The target was an NlpC/P60 domain-containing protein from an unclassified Hyphomicrobium.

Target sequence: MPKRSEIIAVARDWLGTPYRHQGRDRTGIDCIGFTWAVAKDLGYEAEIPSNYSSHPSGNLLLTGCEKWLVRQERMQLIAGDIAIMWGFTRGEAQHFAIVGEDGARLTLIHAWSKHEKVVEHGVSSFWENRLMAVYCLPDTMEG

Starting minibinder: PSQEAVDTLEFFVDKVMPAKDARAFLKEIQGKTLDEMRAIFKRYMPDADPHVYAIFDRLIKQLQ

Co-folded model of the target and the binder:
């Protein structure tokens, strides 16, 4: 059962990994593949959707989240959370990030096509305004 | 145009094009009319499905 700090450490091990649509390994990874790769590195067994487009349906991604992750009733982000964002269609899940922290400041760790790799940055208003759901890995421990 | 409309269009373009093409496209459409933007998008995405064109059309109309 991972501590929140362990989730972040595993996520950070992926920093700089090149972006590739439907990528799932160190040669290339996308936002969905990255999220599940971190879960796998932490010992979770989860089935990733195998066929999604460059603009995936939000319902399919949320169904996977509901099956394998624990939805939080809060919208406040906590380090180690999985943040779900819409992108170009409000209300459709289109992007995933793992919530990190740098001191007292929260960050997002994610595979982002704009930057062509896994990056970490502060939670900008762009992403804050797009947050639509918060999930945790099952049995996440504080710390 | 609102920052949200601009940011939304940029997110869409980044999702449907390789990053290099997305940057070039976003630069090329600056100062263009909607019809010009449609023509430029067709050139970058000549084989896109009709629904991709419909999404693009919706997003550029929101810039007004």
């Amino acid at each position: 059962m991972p501590k929140r700090s362990e989730i972040i450490a595993v996520a950070r091990d992926w920093l700089g990994t090149p972006y590739r649509h439907q990528g799932r390994d160190r040669t290339g990874i996308d936002c969905i593949g990255f999220t599940w790769a971190v879960a796998k590195d932490l010992g979770y067994e989860a089935e990733i959707p195998s066929n999604y487009s460059s603009h995936p349906s939000g319902n399919l991604l949320l169904t996977g989240c509901e099956k394998w992750l624990v939805r939080q009733e809060r919208m406040q982000l906590i380090a180690g959370d999985i943040a779900i964002m819409w992108g170009f269609t409000r209300g459709e899940a289109q992007h995933f990030a793992i919530v990190g922290e740098d001191g007292a400041r929260l960050t997002l760790i994610h595979a982002w096509s704009k930057h062509e790799k896994v990056v970490e940055h502060g939670v900008s208003s762009f992403w804050e305004n797009r947050l639509m759901a918060v999930y945790c890995l099952p049995d996440t421990m504080e710390g | 145009p609102s920052q949200e409309a601009v940011d939304t269009l940029e997110f869409f373009v980044d999702k449907v094009m390789p990053a290099k093409d997305a940057r070039a496209f976003l630069k090329e459409i600056q100062g263009k009319t909607l019809d010009e933007m449609r023509a430029i998008f067709k050139r970058y995405m000549p084989d896109a499905d009709p629904h991709v064109y419909a999404i693009f059309d919706r997003l550029i109309k929101q810039l007004q």

Every structure and every verdict on binding here was computed, and none was measured.

The first mutant, A19P, was predicted to be tolerated, binding about as well as the starting design. On the binder's helix 2, proline leaned against the target's E116 just as alanine had. With nothing gained, the starting design remained the template, the best design so far and the one on which each new mutant was built.

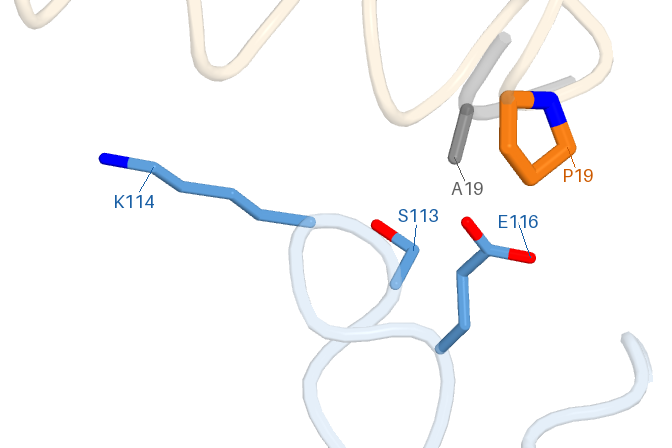
A19P beside target residues S113, K114 and E116, with the old side chain gray, the new one orange and the target's residues blue. Dashes in these pictures mark polar contacts in a single prediction; only those that persist from model to model count as bonds in the text.

E4H was expected to reduce affinity. On helix 1, both glutamate and histidine only grazed the target's W86 and R130, while the binder's F11 picked up a contact with target H95. Those contacts did not explain the decline, though giving up a negative charge near an arginine may have mattered. Glutamate stayed.

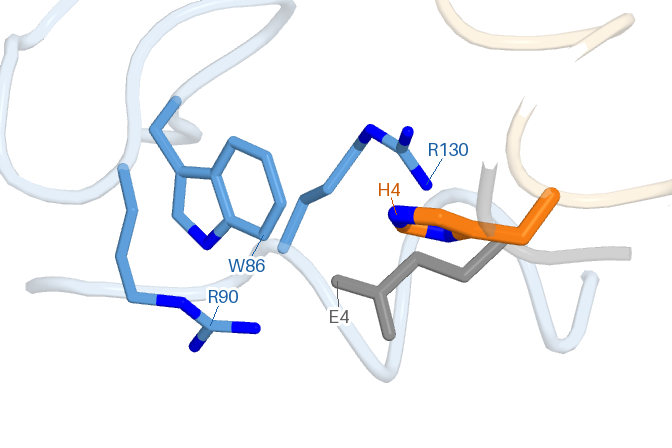
E4H with the target's W86, R90 and R130.

T8S+K15H+H51E was predicted to bind more tightly, and it became the template. Serine at position 8 preserved threonine's contact with target F88 and its hydrogen bond to target R130. Lysine at 15 had only brushed the target, whereas histidine rested against its P56. On helix 4, glutamate at 51 traded a hydrogen bond to target H55 for simple packing. Elsewhere, the binder's E4, F11 and L59 gained contacts with the target's W86, H95 and F88, respectively. The fit seemed closer overall, but no one change could take the credit.

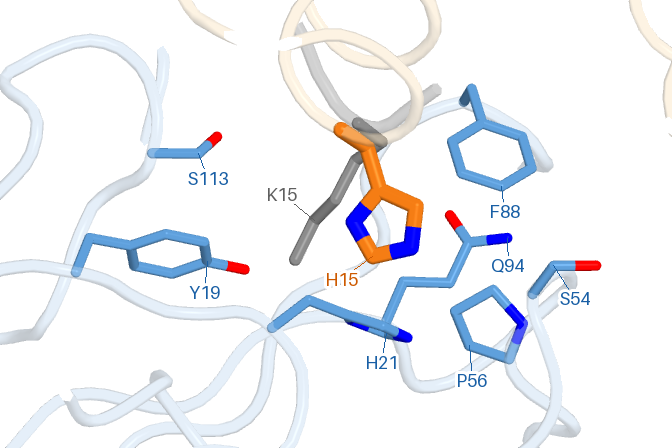
K15H among target residues including S54, P56, F88 and S113.

E4K+H15Q+D49Y was predicted to be severely damaging and was dropped. The binder could no longer be placed on the target with confidence. In the template, E4 had lain against target W86 and formed a salt bridge with target R90, H15 had met target P56, and the loop residue D49 had no stable partner. A lysine facing R90 was a plausible source of repulsion, although the other changes could have contributed.

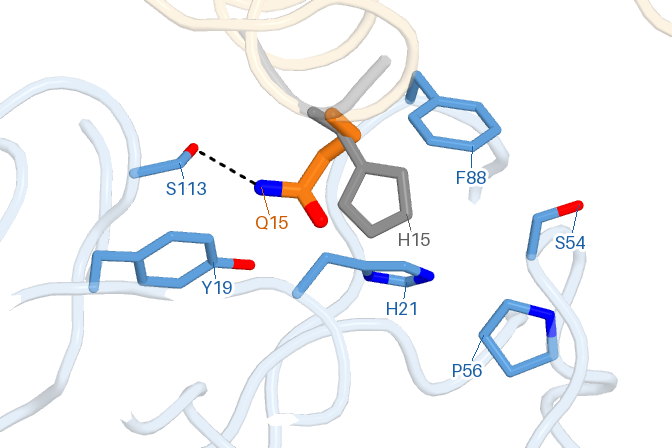
H15Q with nearby target residues, including S54, P56, F88 and S113.

E51D was expected to leave affinity essentially unchanged. Aspartate kept the charge but, being shorter, hardly reached target H55, which suggested that this contact was worth little. The template kept E51.

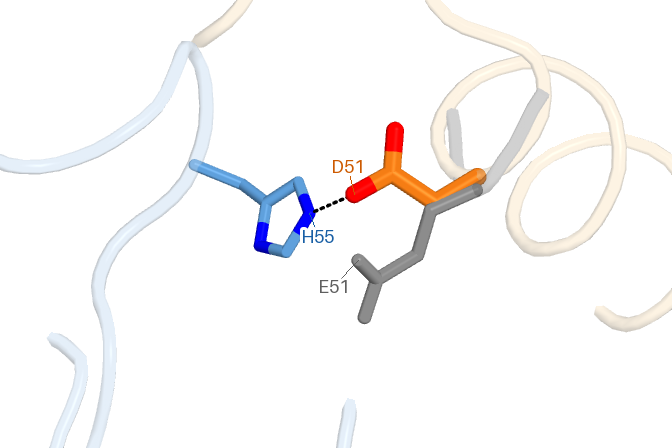
E51D next to the target's H55.

E51Q, too, was predicted to be tolerated without improving on the template. Glutamine kept the length, removed the charge and made only glancing contact with target H55. Apparently neither charge nor reach was critical here.

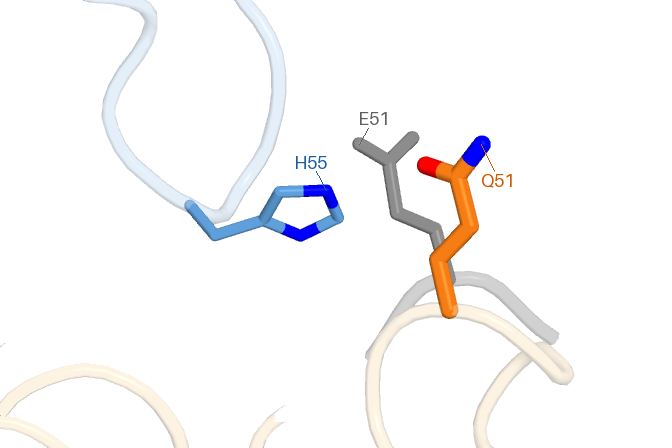
E51Q and target residue H55.

H15E was expected to enhance affinity, and it was carried forward. Histidine's contact with target P56 gave way to a hydrogen bond between glutamate and target S113. A carboxylate is a good acceptor for a serine hydroxyl, and its charge may also have suited a surface that included the target's K114.

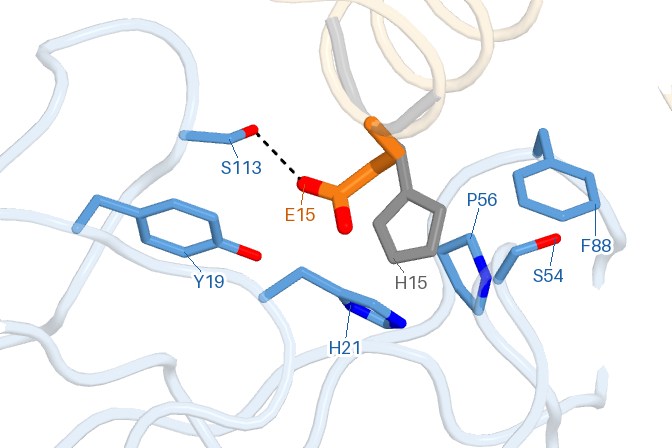
H15E near the target's S54, P56, F88 and S113.

A19P+I55Q+R58M was predicted to bind more weakly, so the template stood. Proline again lay against target E116. On helix 4, isoleucine at 55 had touched both H55 and F88 of the target, but glutamine retained only F88. Methionine at 58 lost arginine's hydrogen bond to target T89 and found no lasting replacement. Since A19P alone had been neutral in the starting design, the helix 4 changes were the likelier cause.

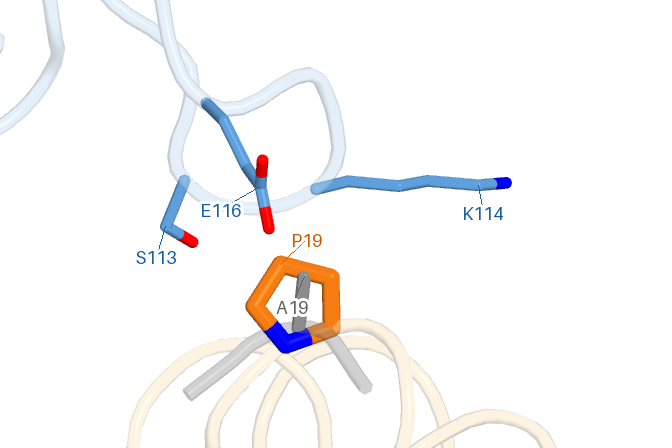
A19P with S113, K114 and E116 of the target.

D14Y was expected to help, and this mutant took over as the template. Position 14, on helix 1, kept its backbone hydrogen bond to target S113 and its contact with target K114, and the tyrosine now packed against S113 as well. The binder's E10 gained a salt bridge with K114, and its F11 reached the target's Q94 and W112. The broad ring probably helped seat the helix. Notably, E15 lost its hydrogen bond to S113, so that bond was evidently not essential.

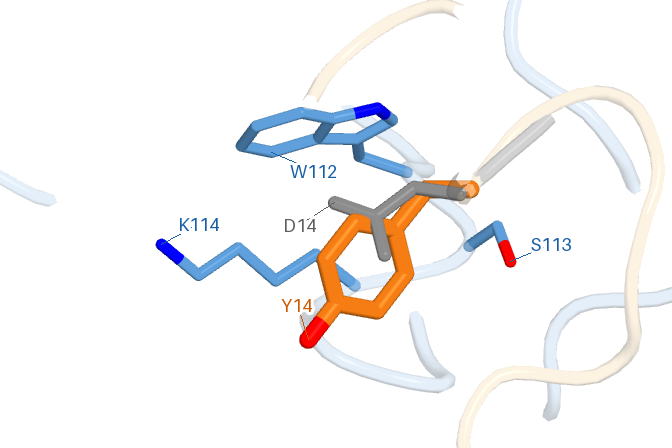
D14Y alongside target residues W112, S113 and K114.

E4V+E10F+F12A was expected to hurt, and it was set aside. Valine at 4 still met target W86 and made a backbone hydrogen bond to target R130, but the salt bridge with target R90 was gone. Phenylalanine at 10 touched target K114 without pairing with its charge, and alanine at 12 offered target F88 much less surface than phenylalanine had. The binder's D7 also lost a salt bridge with R130, and its Y14 slipped off target S113. Lost charge pairing and thinner packing could both have played a part.

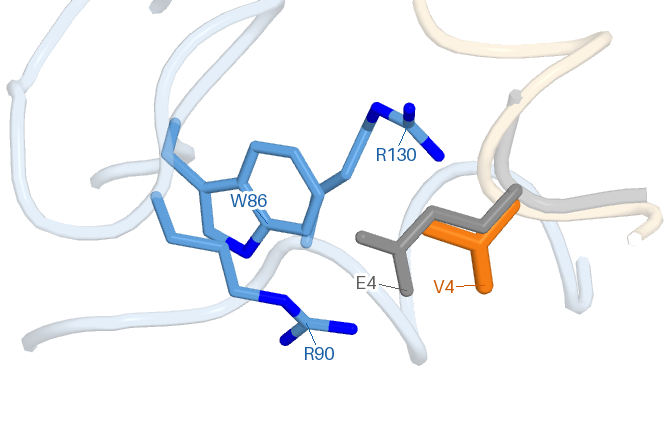
E4V beside W86, R90 and R130 of the target.

For E10M+V16A+A19M, the prediction was weaker binding, and the template was kept. Methionine at 10 spread across the target's W112, K114 and F126 but gave up the salt bridge with K114. Alanine at 16 lost valine's faint contact with target H55, methionine at 19 stayed against target E116, and the binder's Y14 no longer packed against target S113. Wider nonpolar contact apparently did not make up for the losses.

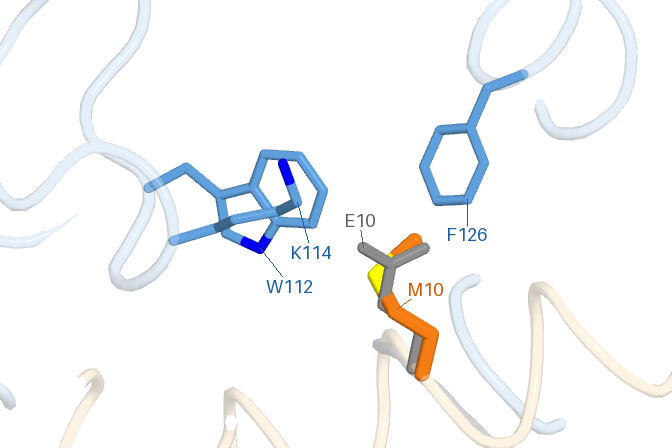
E10M with target residues W112, K114 and F126.

A19H was predicted to be damaging and was not retained. Histidine actually made more contacts than alanine, hydrogen bonding to the target backbone at S113 and K114 and touching K114 as well as E116. However, the binder's R23, a turn farther along helix 2, lost its salt bridge with target E116. The larger ring may have disrupted a pairing more valuable than anything it added.

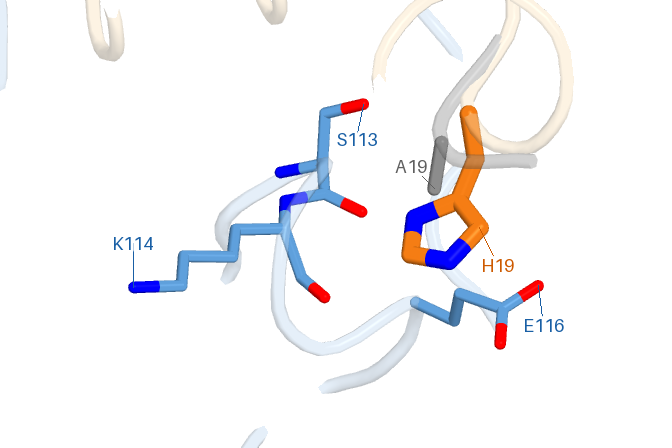
A19H near the target's S113, K114 and E116.

F12Y was expected to make no real difference. Either aromatic ring lay against target F88, and the added hydroxyl found no partner on the target. The template kept phenylalanine.

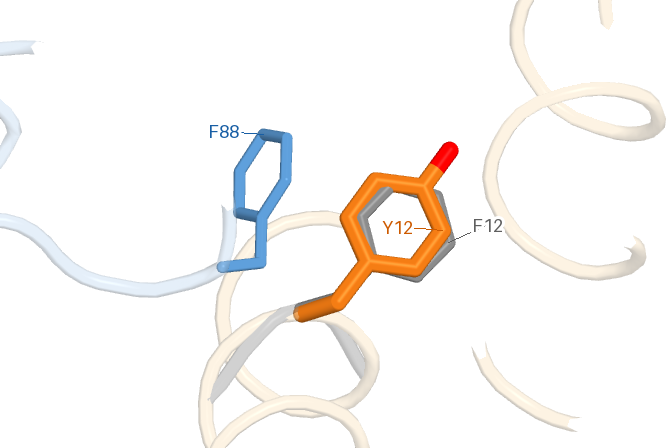
F12Y beside target F88.

A19L+V52W+R58Q was predicted to bind much more weakly and was discarded. Leucine at 19 remained against target E116, and tryptophan at 52 covered the target's S54 and H55, where valine had scarcely reached H55. Glutamine at 58 lost arginine's hydrogen bonds to target T89 and the backbone of target F88, while the binder's Y14 lost its packing against target S113. Losing R58 was a reasonable suspect, but crowding by the larger residues could not be excluded.

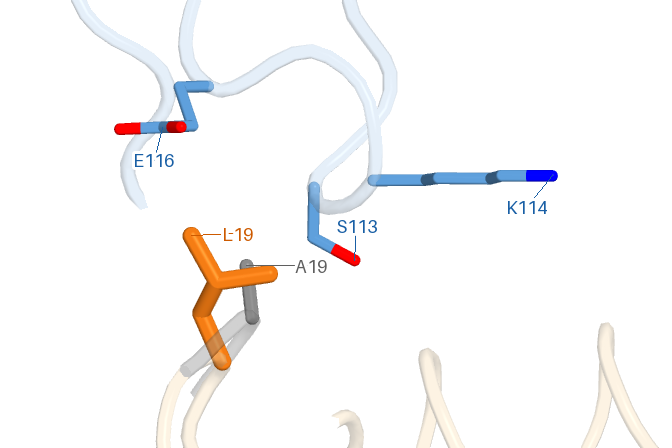
A19L with the target's S113, K114 and E116.

L59V was predicted to be tolerated. The shorter side chain on helix 4 drew back from target F88 at no clear cost, suggesting that this contact was secondary. Leucine stayed in the template.

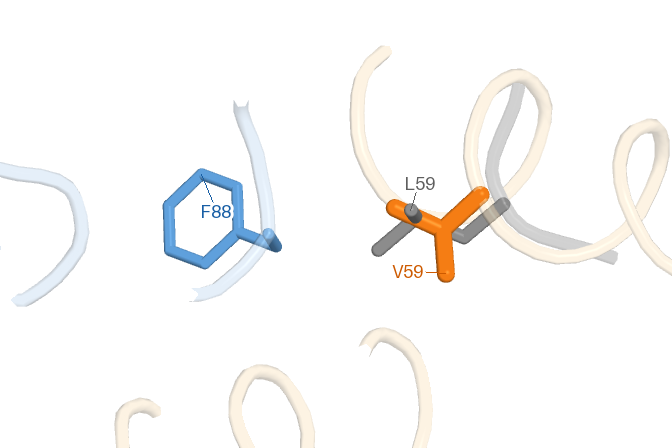
L59V and the target's F88.

V52F was expected neither to help nor to hurt, and it was not adopted. Phenylalanine packed against target H55, which valine had only skimmed. As at position 51, the extent of contact with this histidine seemed to matter little.

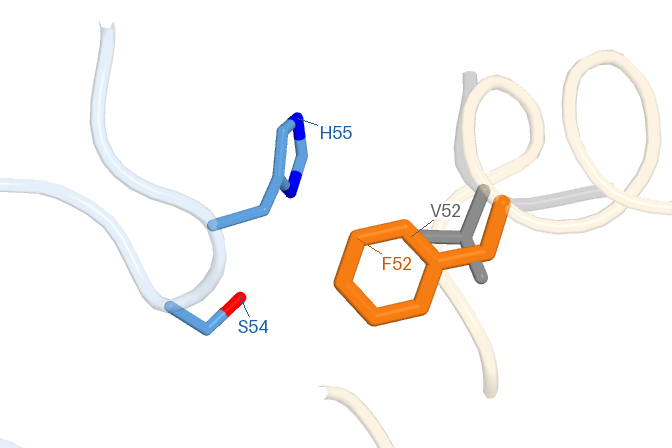
V52F next to target residues S54 and H55.

Y14L was expected to reduce affinity, so tyrosine stayed. Leucine kept the backbone hydrogen bond to target S113 and the contact with target K114, but it did not pack against S113, and the binder's D7 lost its salt bridge with target R130. With both aspartate and leucine falling short, the advantage seemed to lie in tyrosine's large, flat side chain rather than in hydrophobicity alone.

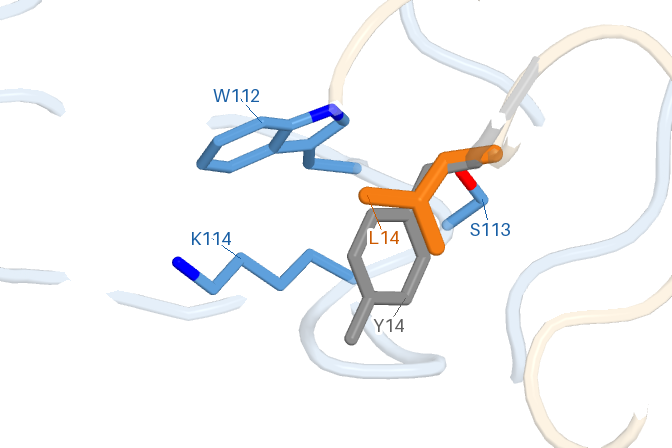
Y14L with W112, S113 and K114 of the target.

E10D+E15L+L59T was predicted to be highly damaging and was rejected. Aspartate at 10 kept the salt bridge with target K114 but lost the accompanying packing. Leucine at 15 pressed against the target's P56 and F88, where glutamate had sat only loosely, and threonine at 59 had no steady target contact. The binder's F11 also lost target W112, Y14 lost its packing against target S113, and R58 lost its bond to the F88 backbone. Such scattered losses suggested a shift of the whole binder, which could not be pinned on one change.

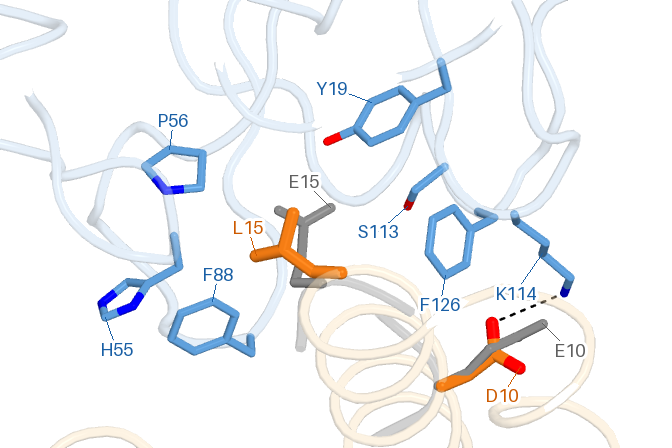
E15L and E10D among target residues including P56, F88, S113, K114 and F126.

E4S+D7K+F12R was expected to hurt badly, and it yielded no reliable model of the complex. In the template, E4 and D7 had paired with the target's R90 and R130 while touching its W86 and F126, and F12 had lain against its F88. The mutant removed both acids and brought positive charge to an already basic surface, a likely explanation, though the changes were not separated.

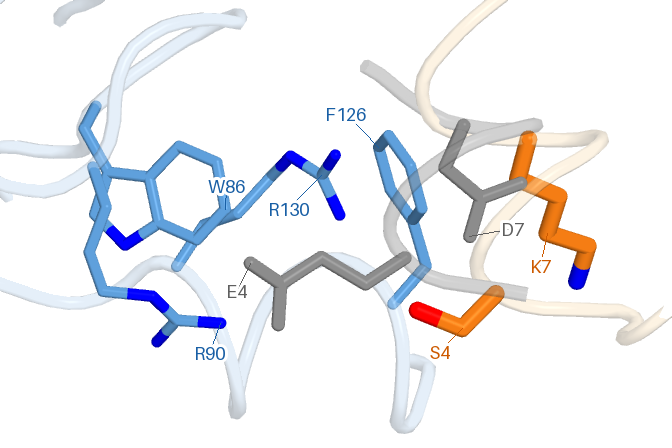
E4S and D7K with the target's W86, R90, F126 and R130.

The best design overall was therefore the template carrying T8S+D14Y+K15E+H51E. It had a confidently modelled interface and was predicted to bind far more tightly than the starting design.

Final sequence: PSQEAVDSLEFFVYEVMPAKDARAFLKEIQGKTLDEMRAIFKRYMPDADPEVYAIFDRLIKQLQ

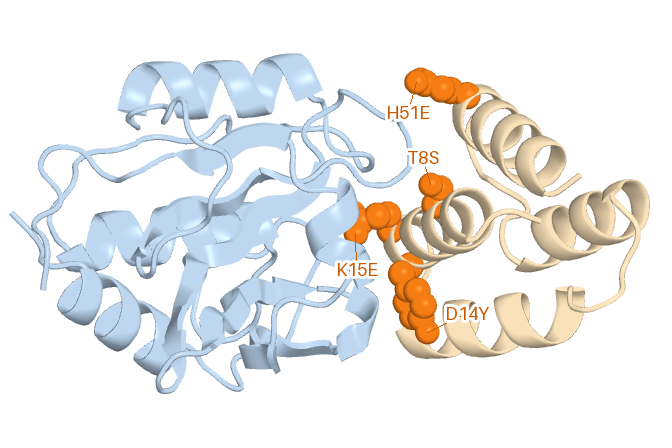
The whole final complex, with the target pale blue, the binder pale orange and the side chains that differ from the start as orange spheres.

Taken together, the predictions favored a binder whose helix 1 laid aromatic side chains on the target, with acids alongside. Binder F11, never varied, sat at the center, among the target's G87, F88, Q94, H95, W112, F126 and W127. Phenylalanine or tyrosine at 12 covered target F88, helped by binder S8 and I55, and S8 also hydrogen bonded to target R130. Tyrosine at 14 suited the target's S113 and K114, and glutamate did better than histidine at 15. Binder E4, D7 and E10 paired with target R90, R130 and K114, respectively.

Beyond that helix, the models favored a compact residue at 19, alanine or proline, leaving room for binder R23 to pair with target E116. They also favored arginine at 58, bonded to target T89 and the F88 backbone, although the evidence for this, as for D7 and E10, came only from combined changes. Positions 51 and 52 were permissive, and 59 accepted valine. The things to avoid appeared to be removing or reversing the acids of helix 1, giving up the aromatic rings at 12 and 14, and adding contacts at the expense of an existing salt bridge.